# Shaping a nanobody against glucosyl-3-phosphoglycerate synthase

The target is a bacterial glucosyl-3-phosphoglycerate synthase: MKITAIIPAYNEVKHIADVLLVLKKVNIIDEIIVVSDGSCDGTAEKARSFGVNVIELKNNLGKGGAMKEGLKNCGASIVLFLDADLIGLTEKHIYNLLSPVINDFADMTIGIFANGRLATDLAQKIAPHLSGQRAVKKSVIDNIENMYITRYGIEAALTKYAEINNLRVDMVPLPDMTHHMKEEKLGLAKGFAARLKMYWDILRCMGIHIKRKRAGGKR

The starting nanobody, numbered sequentially along its chain like the target, is: QVQLQESGGGLVQSGGSLRLSCAASRNISSLNRVGWYRQAPGNQRELVASIADYGSKQYVDSVKGRFTISRDIAENTVYLQMNSLNPEDTAVYYCKGHSVLNGKINLYWGKGTQVTVSS

Backbone model:
């Protein structure tokens, strides 16, 4: 059984080290692949300093494209996807994502922020389509046609495939964890709005209807 | 190093109920996840239900609404309450657990308990 972590990264030189420090402590991970998605800030060099495998793309292909590039060289039985800019990642978070798949309690785990901004019911319906924190059997990934990945992105494609095929999916709470906000953005509100827009667009593409609950909404 | 022992199986008529117990030889809160698997004659072993140390529960679709998994830390036991049983639930039921200790993932199986649902 081979476990590979794939971390797509674009201009994350300030944050990638924190994620890699934790990953290097988890000895059941056989391989760590960082995909530098056209970074120009030293992200690839920083990642290489940890002795991990680095795929350096010349141009930014987007998160889905970077994850796909990481999968091309992947002979793993289980793949762990993590974002490069996580705050508060711990070894326990990684084991909670991996162990249900390793021990055949699940075909895929999806990390959800237990202390996020969304209501519990809404978070359970939306976060699975957007979460970049997943452990999944490689066989599940291999069964997804590239057309679905291109159309929906890999996170949404994985979630949709799992729903259609009635796979065993475990929603894993990741307490005390979140993402760094980009410095050029105006604090928490811009990041939150962008996440809500992304959630809403994905739900529309998948035929799921959810009322917006931001200011002045019905009820 | 953890031993799991199932009990509570038996013969029951269709529509009936049984409660399975999985007793752990050591502190069950040290297990990251405990679950029930079943194997009918001629079939592969399948997951039925599981419970994580953080409280999340998972069920296979065929038992949702009928089966309830729970744990009692004080008794070192995980329970599977099985209601509205039908003959298709007939199988040997196994308790399975795992733990993460010192960077190692350990897997534990019980020996199984027979559940037979008559029509």
């Amino acid at each position: 059984m081979k476990i590979t972590a794939i971390i797509p990264a674009y201009n994350e030189v300030k944050h990638i080290a924190d994620v890699l420090l934790v990953l290097k402590k988890v000895n059941i991970i056989d391989e760590i692949i960082v995909v530098s998605d056209g970074s120009c800030d030293g992200t690839a060099e920083k990642a290489r300093s940890f002795g991990v495998n680095v795929i350096e793309l010349k141009n930014n292909l987007g998160k889905g494209g970077a994850m796909k590039e990481g999968l091309k060289n992947c002979g793993a039985s289980i793949v762990l996807f993590l974002d490069a800019d996580l705050i508060g990642l711990t070894e326990k978070h990684i084991y909670n994502l991996l162990s249900p798949v390793i021990n055949d309690f699940a075909d895929m785990t999806i990390g959800i922020f237990a202390n996020g901004r969304l209501a519990t019911d809404l978070a359970q319906k939306i976060a699975p389509h957007l979460s970049g924190q997943r452990a999944v059997k490689k066989s599940v990934i291999d069964n997804i046609e590239n057309m679905y990945i291109t159309r929906y992105g890999i996170e949404a494609a994985l979630t949709k495939y799992a729903e259609i095929n009635n796979l065993r999916v475990d929603m894993v709470p990741l307490p005390d964890m979140t993402h760094h906000m980009k410095e050029e953005k105006l604090g928490l509100a811009k990041g939150f709005a962008a996440r809500l827009k992304m959630y809403w667009d994905i739900l529309r593409c998948m035929g799921i209807h959810i009322k917006r609950k931001r200011a002045g909404g019905k009820r | 190093q953890v031993q799991l022992q199932e009990s509570g199986g038996g013969l029951v008529q269709s529509g009936g109920s049984l409660r399975l117990s999985c007793a752990a030889s050591r502190n069950i809160s040290s297990l990251n996840r405990v679950g029930w698997y079943r194997q009918a004659p001629g079939n592969q072993r399948e997951l039925v239900a599981s419970i994580a140390d953080y409280g999340s529960k998972q069920y296979v679709d065929s038992v949702k609404g009928r089966f309830t998994i729970s744990r009692d830390i004080a008794e070192n036991t995980v329970y599977l309450q099985m209601n509205s049983l039908n003959p298709e639930d007939t199988a040997v039921y196994y308790c399975k657990g795992h733990s993460v200790l010192n960077g190692k993932i350990n897997l534990y199986w019980g020996k199984g308990t027979q559940v037979t649902v008559s029509s």

Every complex described here is a computed model, and every binding outcome is a prediction drawn from those models, not a measurement.

## CDR2 and the CDR3 contacts around target N103

The first candidate carries Q58I in the nanobody's CDR2, and predicted affinity rises. The original glutamine only grazes target F105, A106 and the stretch from R168 to D170, whereas isoleucine settles against target D170. A branched, less flexible side chain probably makes a steadier partner for this strand of the target. The change is kept.

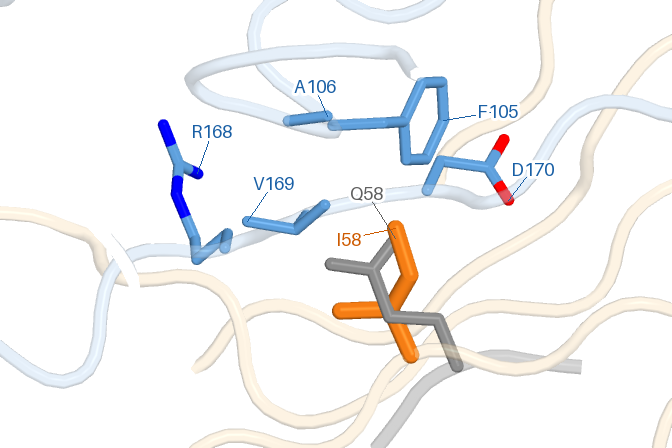
Q58I beside target R168, V169 and D170, with the old side chain in gray, the new one in orange and target residues in blue. Each close-up shows one of several predicted models, with close polar atoms joined by dashes; the text follows the consensus of the predictions, so the two can differ.

Next comes D53S/L107A, which ranks higher than the best design so far. Binder position 53 has no lasting contact with the target in either form, and shortening binder L107 gives up most of its contact with target N103. Elsewhere, binder N32 gains a hydrogen bond to target N96, while binder I105 loses its contact with target I102. These shifts do not clearly explain the gain or say which change causes it. Both are carried forward.

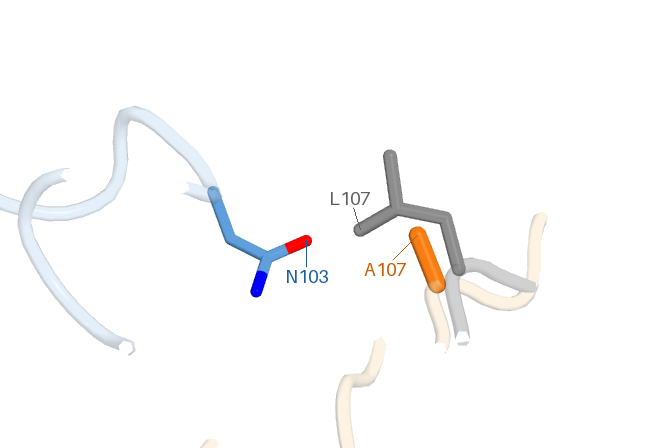
L107A next to target N103.

With Y54F/K96S, predicted affinity falls sharply. Binder Y54 had hydrogen-bonded to target D170, and binder K96 had bonded to the backbone of target N103 while lying against target F105. Phenylalanine lacks the tyrosine's hydroxyl, and serine lacks the lysine's reach. The nanobody adopts a different pose, with its F54 against target Q124 and M171 and its S96 without a stable partner. Either lost bond could be to blame, and the pair is dropped.

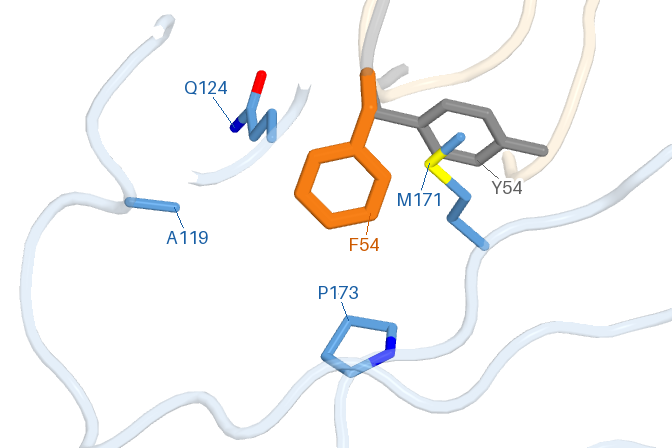
Y54F with target Q124, M171 and P173, the old binder laid onto the new pose.

V34I/S56A leaves the ranking about where it was. Binder position 34, in CDR1, only brushes target F105 with either side chain. Alanine at binder position 56 removes a hydrogen bond to target D170, and binder Y54 and I58 lose some packing on the same strand. The serine's bond appears dispensable here, though it is not tested alone. Neither change is adopted.

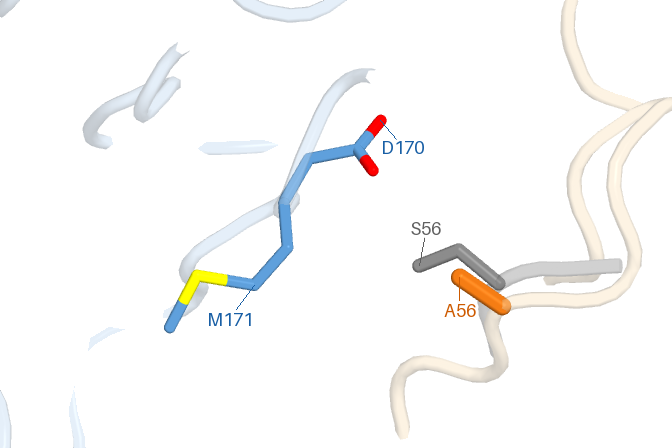
S56A near target D170 and M171.

The I58P candidate is far inferior by the score. In the best design so far, binder I58 lies across target R168, V169 and D170; with proline, the nanobody cannot be placed on the target with confidence. Proline restricts the backbone and removes its amide hydrogen, so it may distort this end of CDR2 as well as giving up the packing. Isoleucine stays.

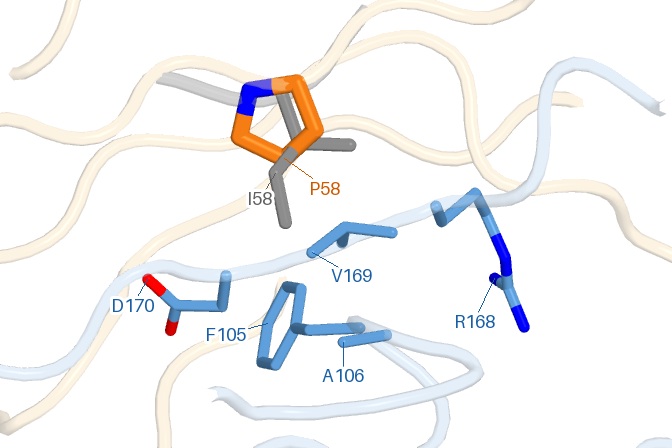
I58P laid onto the earlier design's pose, beside target R168, V169 and D170.

## Around target F105

H98M, in CDR3, is predicted to bind more tightly. The histidine rested against target S99, N103 and F105, and methionine keeps those partners while also reaching target P100. Its flexible, nonpolar chain plausibly follows the surface between the proline and phenylalanine rings better than a rigid, polar imidazole does. M98 joins the best design so far.

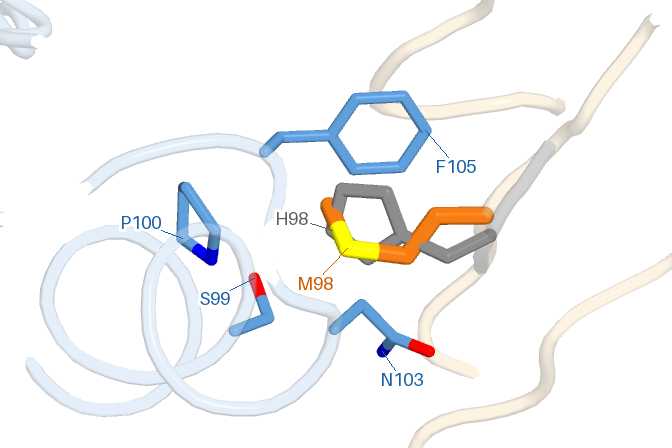
H98M among target S99, P100, N103 and F105.

Tried on its own, V34I makes no appreciable difference to predicted affinity. Isoleucine, like valine, makes only glancing contact with target F105, so the extra carbon seems to add nothing to the interface. The design keeps its valine.

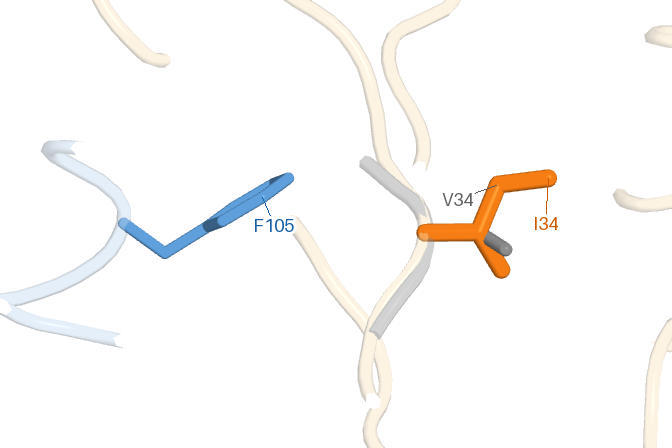
V34I near target F105.

One residue along in CDR1, G35S ranks far lower. The glycine sits just within reach of target F105, and the serine variant yields no reliable pose. A reasonable inference is that having no side chain here leaves room for the target's aromatic ring, and that even a small polar group intrudes. Glycine is retained.

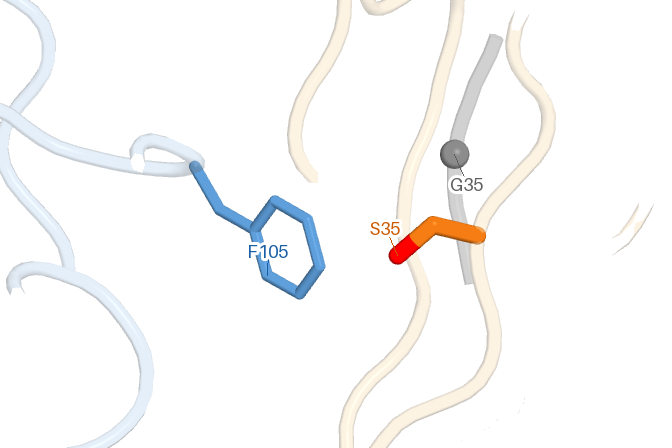
G35S near target F105.

## CDR3 along the target helix

G103S, in CDR3, ranks level with the best design so far. Binder G103 hydrogen-bonds to target Y95 through its backbone, a bond that serine preserves while adding some packing on the same tyrosine. This glycine can therefore give way to a small side chain, but the added contact brings no clear benefit and the change is set aside.

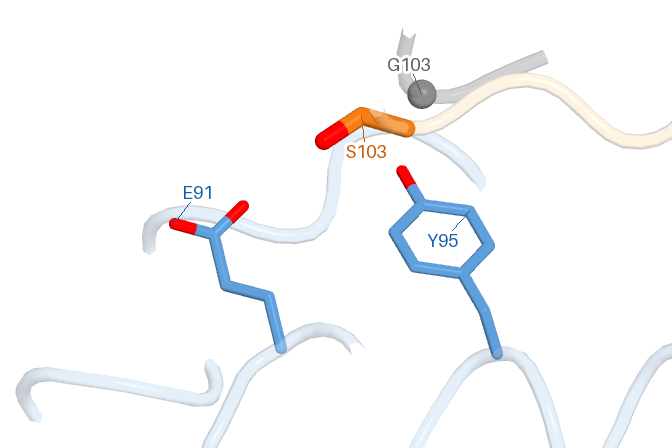
G103S with target E91 and Y95.

For L101I/N102D, predicted affinity holds steady. Neither CDR3 position has a persistent target contact before or after, which probably explains why a reshaped hydrophobic side chain and a new negative charge pass unnoticed. The pair is not kept.

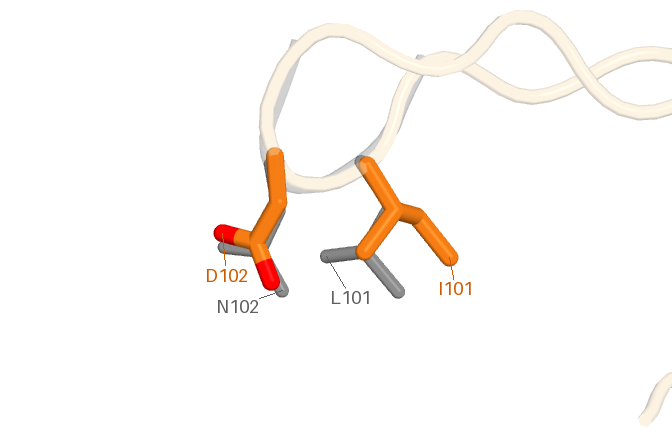
L101I/N102D, with no target residue close enough to be drawn.

The V34I/K57L/I105T candidate is superior by the score. Binder position 34 still only skims target F105, and binder position 57 has no regular target partner as lysine or leucine. The visible difference is in CDR3: binder I105 had leaned on target Y95 and S99, whereas threonine hydrogen-bonds to target S99 and N103 and rests against target I102.

Threonine suits such a mixed helix face, offering a hydroxyl for polar groups and a methyl for nonpolar ones. That makes I105T the likeliest contributor, especially as V34I alone was neutral, but no candidate isolates it. All three changes are carried forward.

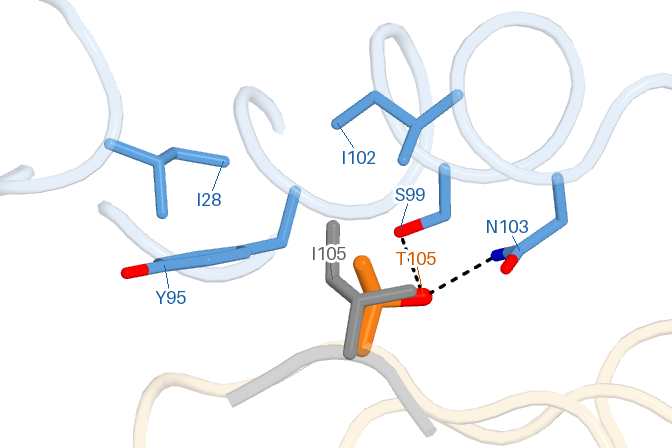
I105T with target Y95, S99, I102 and N103.

## Across the target's strand, loop and helix

I58N is predicted to bind more weakly. Where isoleucine spanned target R168, V169 and D170, asparagine hardly reaches target V169, and the hydrogen bond from binder S56 to target D170 disappears too. Together with the starting glutamine, this suggests that a polar amide cannot replace isoleucine's packing. Even charged target residues have carbon-rich stems for a nonpolar partner to lie on. I58 remains.

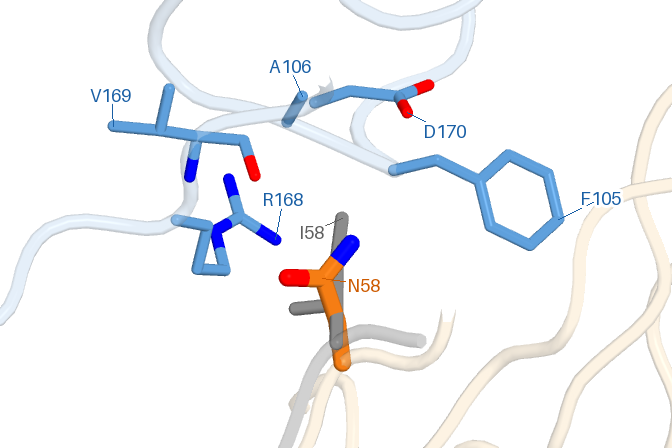
I58N beside target R168, V169 and D170.

N32L, in CDR1, is about equal by the score. In the best design so far, binder N32 only lightly touches target N96. Leucine makes fuller contact, but a nonpolar side chain may have little to gain against that polar residue. The asparagine stays.

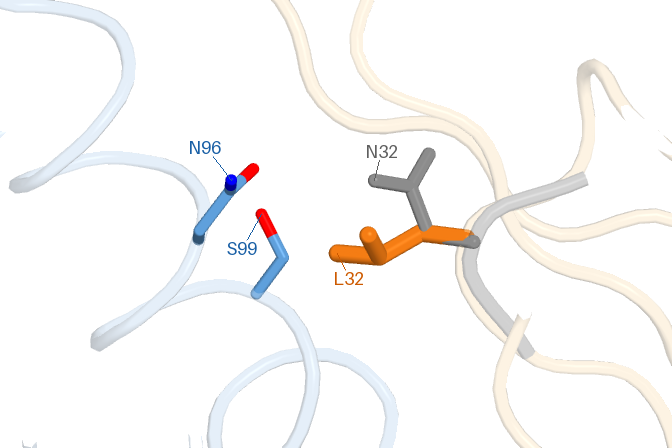
N32L with target N96 and S99.

With K96Y, the nanobody ranks far lower. The lysine had bonded to the backbone of target N103 and run alongside target F105, and the tyrosine variant has no dependable pose. Lysine's slender chain and terminal amine seem suited to both jobs, whereas tyrosine may be too bulky and the earlier serine too short. The change is discarded.

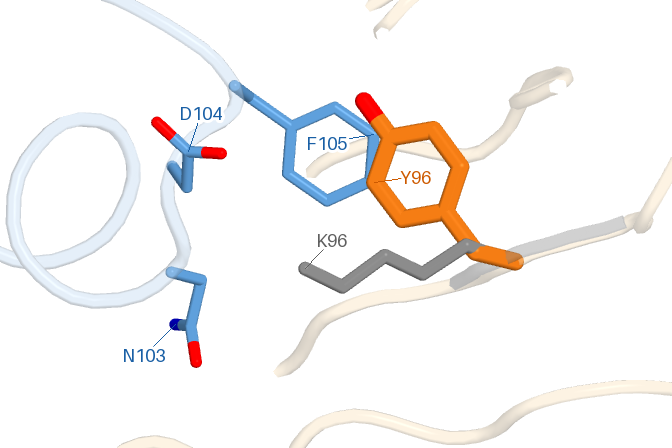
K96Y laid onto the earlier design's pose, with target N103, D104 and F105.

I58L/V100L makes predicted affinity fall. Binder position 100 contacts target Y95 with either side chain. Leucine at binder position 58, however, keeps target R168 while losing V169 and D170, and binder S56 again loses its bond to target D170. The contacts point to position 58, where branching may matter as well as hydrophobicity, although the two changes are not separated. Both are dropped.

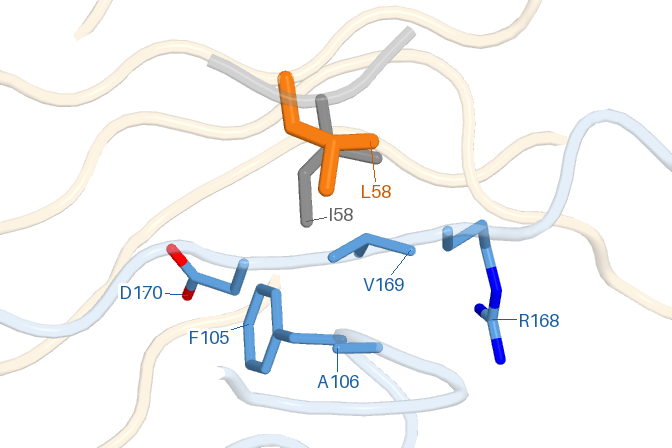
I58L beside target R168, V169 and D170.

K104F, in CDR3, leaves predicted affinity essentially unchanged. Lysine and phenylalanine alike make only marginal contact with target Y95, so putting an aromatic ring near the tyrosine is not enough to make the two pack. The lysine is retained.

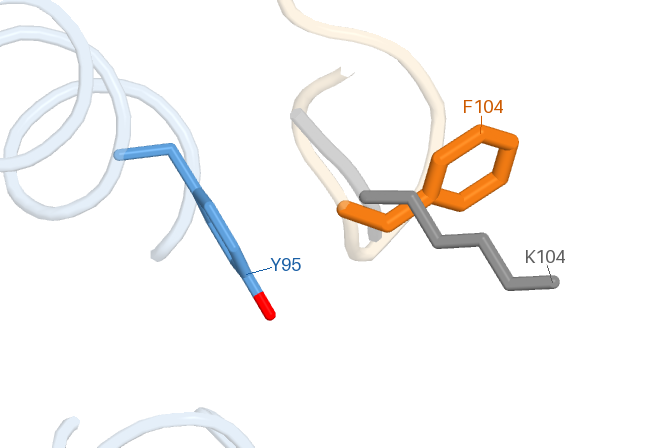
K104F near target Y95.

V100I ranks alongside the best design so far. Valine rests on target Y95, and isoleucine extends that contact to target N96 and S99. The wider footprint brings no evident gain, perhaps because the added neighbors are polar, and valine stays.

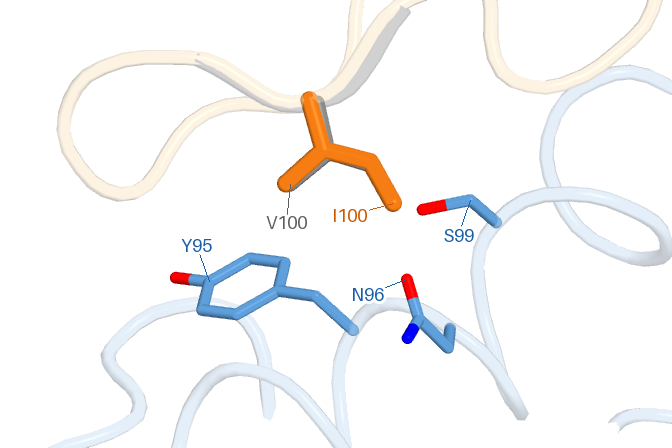
V100I with target Y95, N96 and S99.

G35E/I58V/V100Y is predicted to bind far more weakly. The nanobody shifts to another pose: its position 35 leaves target F105 for the edge of P173, its position 58 moves to target P173 and P175, and its position 100 trades target Y95 for V169. Given the result with G35S, a large, charged glutamate is a natural suspect, but the other changes may contribute. None is kept.

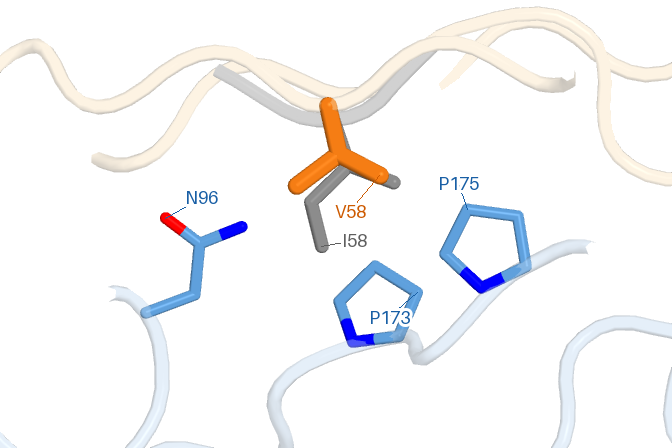
I58V with target N96, P173 and P175, the old binder laid onto the new pose.

## The whole interface

The best design overall carries V34I/D53S/K57L/Q58I/H98M/I105T/L107A. It ranks far higher than the starting nanobody, and its interface is modeled with confidence.

Its sequence is: QVQLQESGGGLVQSGGSLRLSCAASRNISSLNRIGWYRQAPGNQRELVASIASYGSLIYVDSVKGRFTISRDIAENTVYLQMNSLNPEDTAVYYCKGMSVLNGKTNAYWGKGTQVTVSS

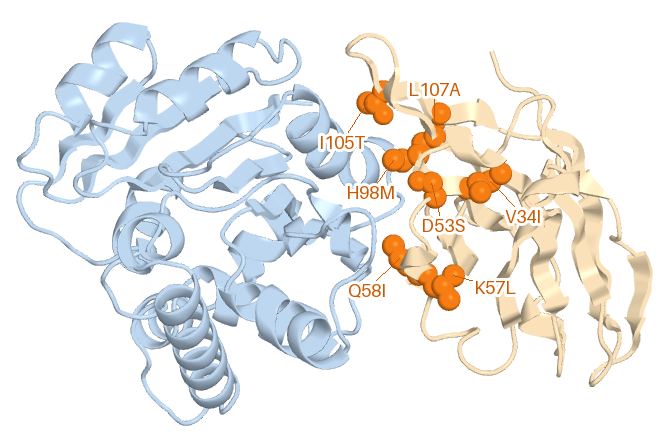
The whole final complex, with the target in pale blue, the binder in pale orange and side chains that differ from the start as orange spheres.

The predictions favor a binder that surrounds target F105 without crowding it. Binder R33, Y37, L47, S50, K96 and M98 all lie against that residue, with G35 apparently leaving it room. Methionine is preferred to histidine at binder position 98. Binder Y37 and K96 also hydrogen-bond to the backbone of target D104 and N103, respectively, and binder D61 bonds to target N166.

Along the target stretch from R168 to D170, the predictions favor isoleucine at binder position 58, seemingly for both its nonpolar surface and its shape. Target D170 takes a salt bridge from binder R33 and hydrogen bonds from binder Y54 and S56, of which the serine's looks expendable.

On the target helix, the favored design offers mixed chemistry. Binder T105 supplies hydrogen bonds to target S99 and N103, while binder V100 and the backbone of binder G103 meet target Y95. Extra packing from binder position 32, 100 or 103 brings no clear predicted gain, nor do the changes tried at 101, 102 and 104.

The predictions argue against a side chain at binder position 35, a bulky ring in place of K96, and proline or a polar amide at 58. They also disfavor stripping the hydrogen-bonding groups from binder Y54 and K96 together.